# Mutating a minibinder against a DUF493 domain-containing protein from Bacteroidota

Target sequence: MKQDFEGLRKKLYKISFPDLYLFKFIVKSDVKKIAQIEALFNSDNAQIRLTESSKGTFVSISVKEIMLSSDEIINIYIQSSKIEGVIAL

Starting binder: DSNAEALLKFVDLLSEGLDAIKEFFPGEEGGEVFAGIKLIQDGEEITATISFKVNASKEEVASKVKKLIDEYPFSDDVVSKVKEAIDKLLNQ

All structures and binding outcomes here were computed, and none was measured in an experiment.

## Trial 1: G17M+F25M+V33Y+F34W

G17M+F25M+V33Y+F34W was a predicted loss for binding against the template, meaning the best design so far, here the starting binder. In the binder's first helix, M17 reached target I26, F58 and I87, while on its first strand Y33 met target I87 and L89, and W34 added target D4, L8 and L89. However, loop residue M25 gave up target K24 and I26, and binder L13 and I21 lost target I87. The added bulk may have displaced useful packing.

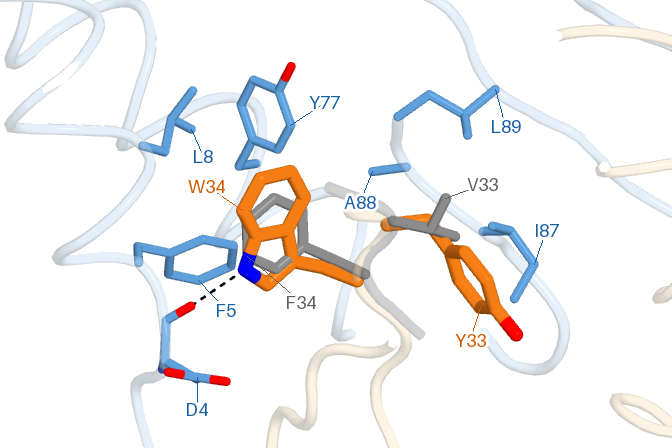
F34W and V33Y near target F5, Y77, I87 and L89, with old side chains gray, new ones orange and target residues blue. Each close-up shows one of several predicted models, with close polar atoms joined by dashes; only those that persist from model to model count as bonds in the text.

## Trial 2: L13M+E23R+F34L+A48D

Introducing L13M+E23R+F34L+A48D sharply lowered the predicted affinity. Binder M13 and L34 kept their predecessors' partners, and D48 stayed at the fringe. The clearest change was in the first helix, where E23 had hydrogen-bonded to the backbone and side chain of target S54, and R23 found no stable partner. A carboxylate accepts hydrogen bonds whereas arginine donates them, which may explain part of the drop.

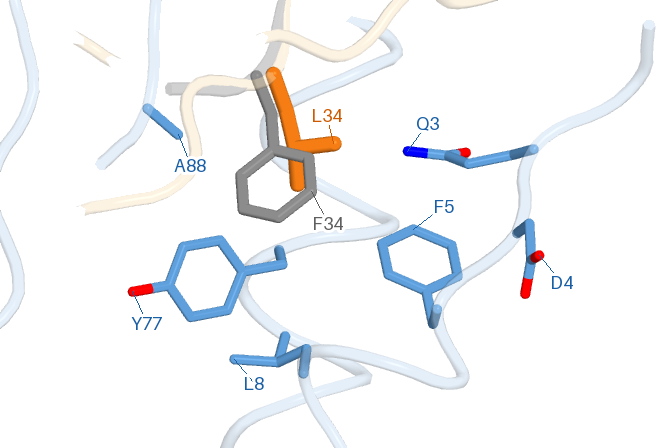
F34L beside target F5, Y77 and A88.

## Trial 3: K9R+T49V

Think of K9R+T49V as a predicted upgrade to binding, and the variant became the template. In the binder's first helix, R9 preserved the salt bridge to target E84. On the second strand, T49 had hydrogen-bonded to target Q3, whereas V49 nestled against target M1, D4 and F5. Valine resembles threonine with a methyl replacing the hydroxyl, plausibly a good match for an aromatic neighbour, but neither mutation was tested alone.

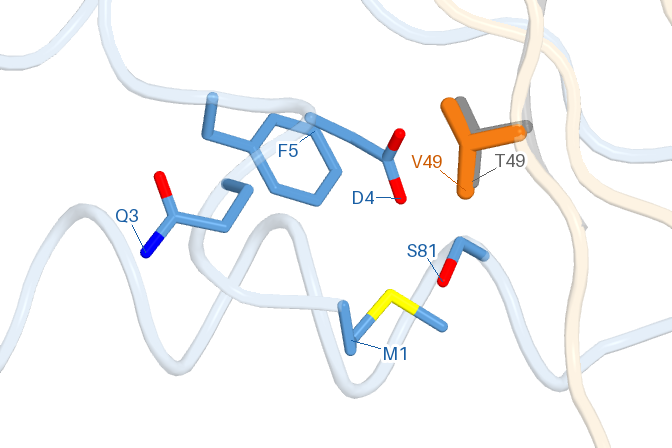
T49V among target M1, Q3, D4 and F5.

## Trial 4: G30D+F34Y

The G30D+F34Y variant and the template were predicted to bind about equally, so the template stayed. Binder loop position 30 had no lasting target contact as either residue. Y34, like F34, lay against target F5 and Y77 and shared a backbone hydrogen bond with target A88. Its extra hydroxyl found no partner in this model.

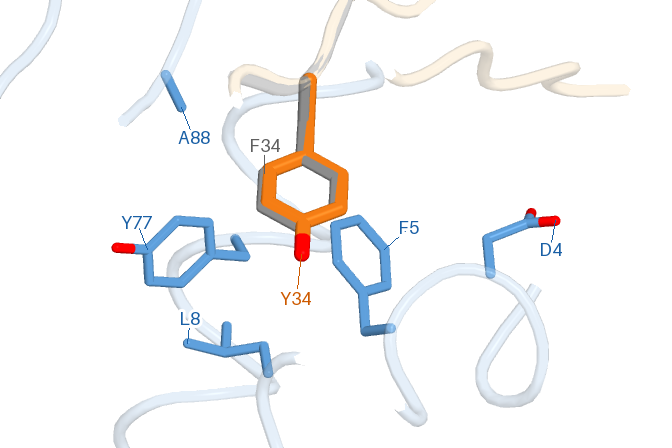
F34Y beside target F5, Y77 and A88.

## Trial 5: I21L+E23M+E32R+K38G

I21L+E23M+E32R+K38G was a large predicted loss for binding. Binder L21 kept target I26 but lost I87, and R32 remained peripheral. M23 could not reproduce the hydrogen bonds to target S54, while G38, on the first strand, lacked the side chain that had touched target K82 and bonded to its backbone. Removing polar anchors at separate sites probably contributed.

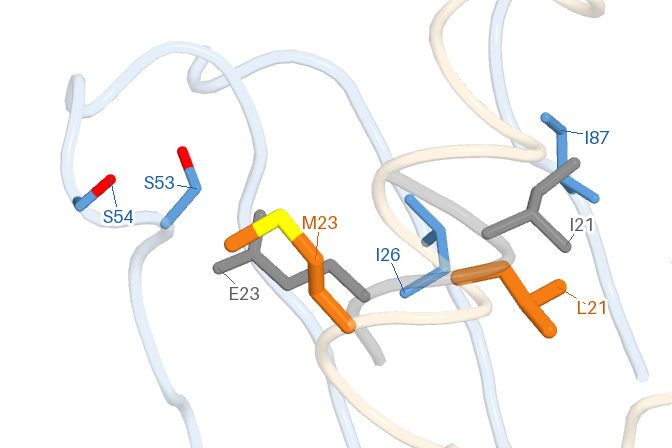
I21L and E23M near target I26, S53, S54 and I87.

## Trial 6: I21V+F24Y

Introducing I21V+F24Y lowered the modelled affinity. Binder F24, late in the first helix, had spread across target I26, T51 to S53, and F58 to S60. Y24 gained hydrogen bonds to target S53 but lost T51 and V59, and the smaller V21 exchanged target I87 for L89. The new polar bonds apparently did not make up for the altered packing.

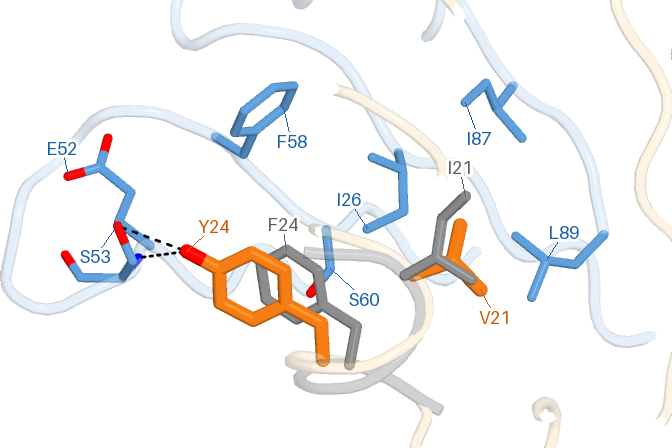
F24Y and I21V near target I26, S53, F58 and I87.

## Trial 7: L13K+A20V+A35I+V54M

Think of L13K+A20V+A35I+V54M as a steep predicted downgrade, although the variant could not be placed reliably on the target. Binder L13 had rested on target G85 and I87, an unpromising place for lysine's charge. The other mutations enlarged binder side chains near target F58, V86, I87 and L89. Crowding was possible, but there were no trustworthy contacts to check.

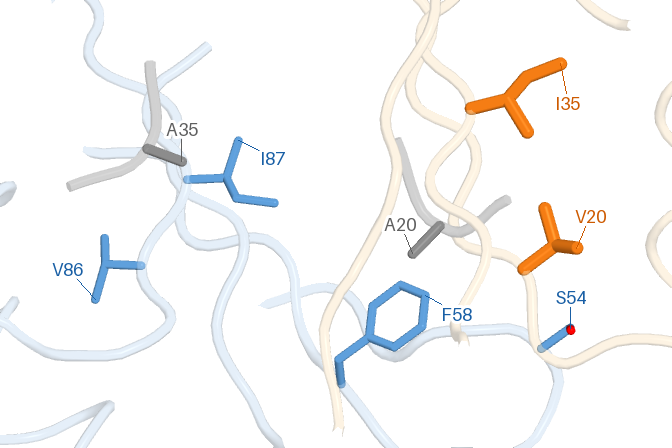
A20V and A35I near target F58, V86 and I87.

## Trial 8: L13F+E23Y+F34M+V49T

Set against the template, the L13F+E23Y+F34M+V49T variant was predicted to bind more weakly. Binder F13 extended its reach to target K28 and V86, and M34 kept the old partners. Y23 still touched target S53 and S54 but made no hydrogen bonds there, and T49 traded target M1, D4 and F5 for Q3. These losses could have masked a benefit at position 13.

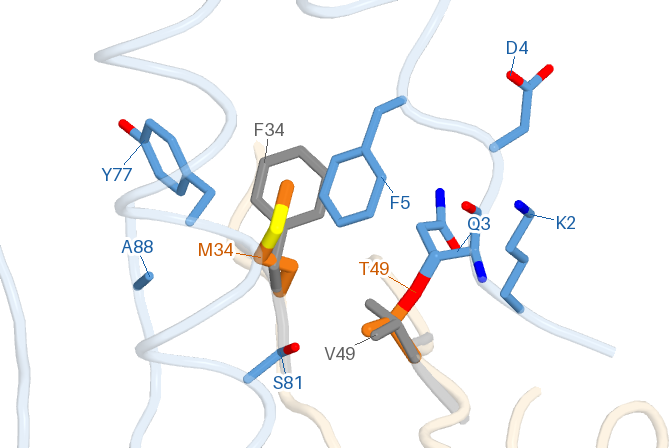
F34M and V49T near target Q3, F5, Y77 and A88.

## Trial 9: G17A+F34Y

G17A+F34Y was binding-neutral in the prediction and was not kept. Binder A17 turned a glancing approach to target F58 into a proper contact, and Y34 again behaved like phenylalanine. Alanine generally suits a helix better than glycine, but its methyl brought no evident advantage here.

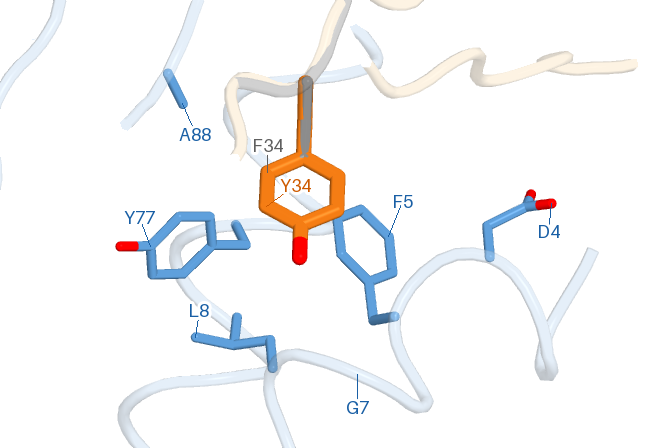
F34Y near target F5, L8 and Y77.

## Trial 10: L13Y+F24W

Introducing L13Y+F24W greatly lowered the predicted affinity. Binder Y13 hydrogen-bonded to the backbone of target K28 and G85, and W24 retained all of phenylalanine's partners. Elsewhere, binder R9 lost its salt bridge to target E84, binder I21 lost target I87, and binder E23 lost target S53. Accommodating the larger side chains may have shifted the helix, so that promising local contacts came at their neighbours' expense.

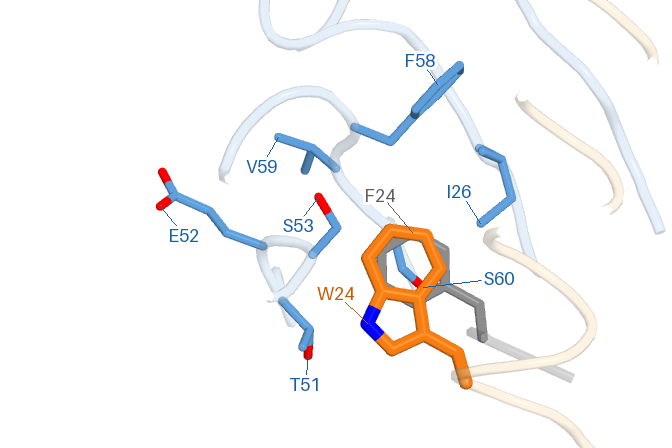
F24W against target I26, T51, S53, F58 and S60.

## Trial 11: L13F+F25N+V33A+F34Y

Think of L13F+F25N+V33A+F34Y as an upgrade in predicted binding, and all these mutations entered the template. Binder F13 covered target K28, F58 and G85 to I87, a wider patch than leucine had reached. N25 replaced nonpolar packing with a hydrogen bond to target K24, which also gained a backbone hydrogen bond with binder F24, though its salt bridge to binder E28 disappeared.

Binder A33 largely withdrew from target I87 and L89, while Y34 now touched target L8 and bonded to its backbone. Since F34Y had appeared in neutral variants and L13F in a weaker one, the benefit may have depended on the combination, perhaps with smaller residues letting the rings settle.

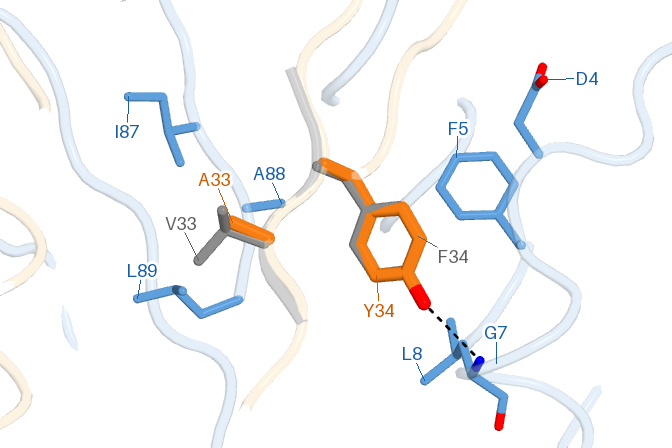
F34Y and V33A near target F5, L8, I87 and L89.

## Trial 12: R9N+F13W+Y34V+G36A

The R9N+F13W+Y34V+G36A variant was expected to bind far more weakly than the new template. Neutral binder N9 could not form the salt bridge to target E84, and W13, despite its size, retained only target F58 and I87. V34 kept the backbone bond to target A88, which needs no particular side chain, but lost target F5, L8 and Y77. Binder A36's new contact with target S81 was apparently little compensation.

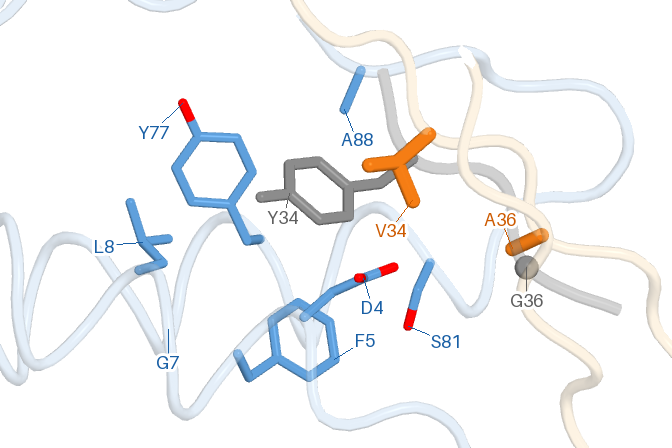
Y34V and G36A near target F5, L8, Y77 and S81.

## Trial 13: G17A+F24L

G17A+F24L was computed to be binding-neutral, leaving the template unchanged. Binder A17 again met target F58. L24 held target I26, T51, S53 and S60 but relinquished E52, F58, V59 and the backbone bond to K24. An aromatic ring thus seemed dispensable at binder position 24, at least with A17 present.

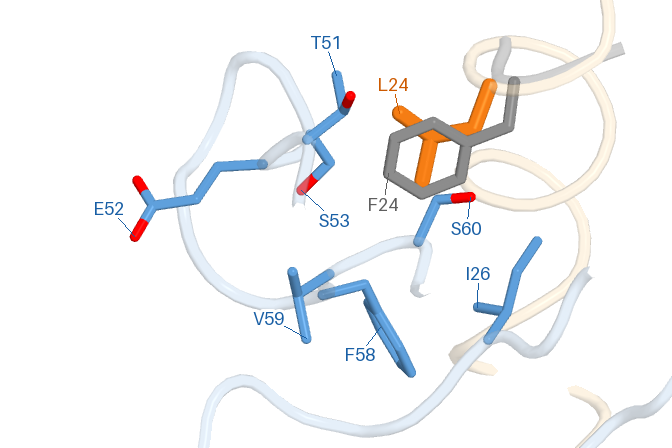
F24L beside target I26, T51, S53 and S60.

## Trial 14: T47V+V49T

Introducing T47V+V49T left the predicted affinity about the same, and the template stayed. On the binder's second strand, V47 kept target S81 but lost K82. T49 still touched target F5 and now hydrogen-bonded to the backbone of target D4. Either small branched residue could apparently serve at position 49, a caution against crediting valine alone for trial 3.

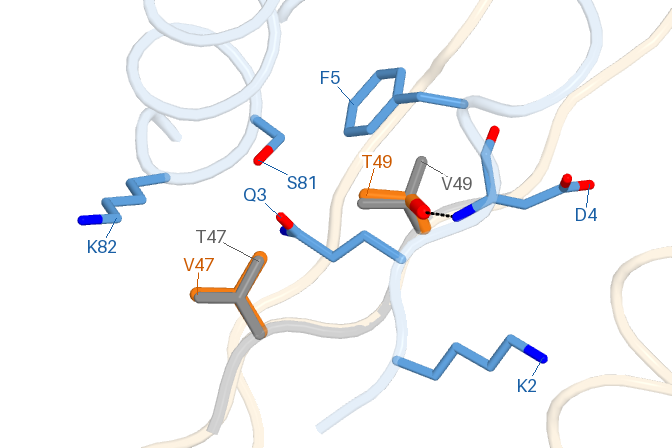
V49T and T47V near target D4, F5, S81 and K82.

## Trial 15: F13M+E16R+E23F+A33E

Think of F13M+E16R+E23F+A33E as a major predicted downgrade, with a binding position too uncertain for contacts to be read. Judging from the template, binder R16 put a positive charge where glutamate had paired with target K28, and E33 put a negative one near nonpolar target I87 and L89. Binder M13 lacked the broad ring, and F23 could not offer side-chain hydrogen bonds to target S54. Any of these could have mattered.

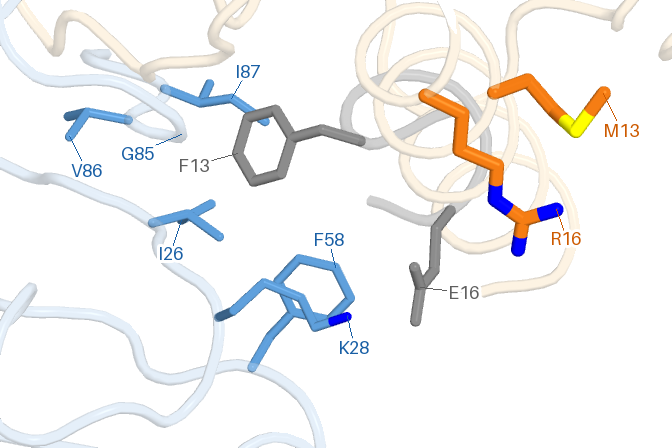
F13M and E16R near target K28, F58 and I87, with the variant laid onto the earlier design's pose.

## Trial 16: F13Y+K38L

Compared with the template, the F13Y+K38L variant was modelled as the weaker binder. Binder Y13 gained hydrogen bonds to the backbone of target I26 and G85 but lost contact with V86. Binder L38 still touched target K82 but lacked the amine to bond to its backbone. That missing bond, or the cost of burying tyrosine's hydroxyl, could explain the decline.

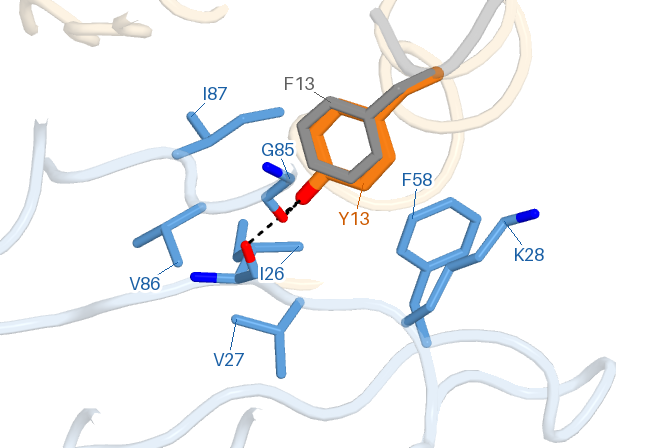
F13Y among target I26, K28, G85, V86 and I87.

## The resulting design

The best design came from trial 11 and carried K9R+L13F+F25N+V33A+F34Y+T49V. It was predicted to bind far better than the starting binder, with a confidently modelled interface.

Final binder: DSNAEALLRFVDFLSEGLDAIKEFNPGEEGGEAYAGIKLIQDGEEITAVISFKVNASKEEVASKVKKLIDEYPFSDDVVSKVKEAIDKLLNQ

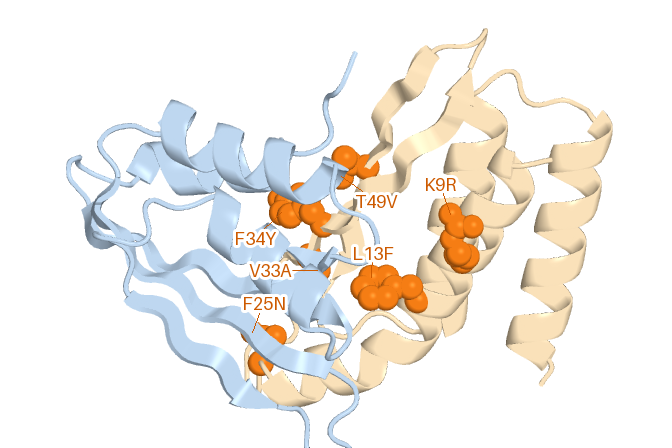
The whole final complex, with the target pale blue, the binder pale orange and side chains that differ from the start as orange spheres.

## What this target wants from a binder

The predictions favored a helix presenting nonpolar side chains to target I26, F58 and I87. In the best design these included binder F13, I21 and F24, with leucine tolerated at 24 alongside A17. Variants carrying tyrosine or tryptophan at 13 or 24 all fared worse, even when they added hydrogen bonds.

Around that core, the models favored a positive residue at binder position 9 for target E84, glutamate at 16 for target K28, glutamate at 23 for target S54, and lysine at 38 for the backbone of target K82. Every variant replacing E23 or K38 was predicted weaker, though always with other mutations present. Binder N25, bonded to target K24, and a small residue at 33 belonged to the best combination.

On the binder's strands, the predictions favored phenylalanine or tyrosine at 34, facing target F5 and Y77 while the backbone bonded to target A88, and valine or threonine at 49 beside target F5. They argued against stripping polar anchors, reversing paired charges, and adding bulk that gains contacts in one place while disturbing them in another.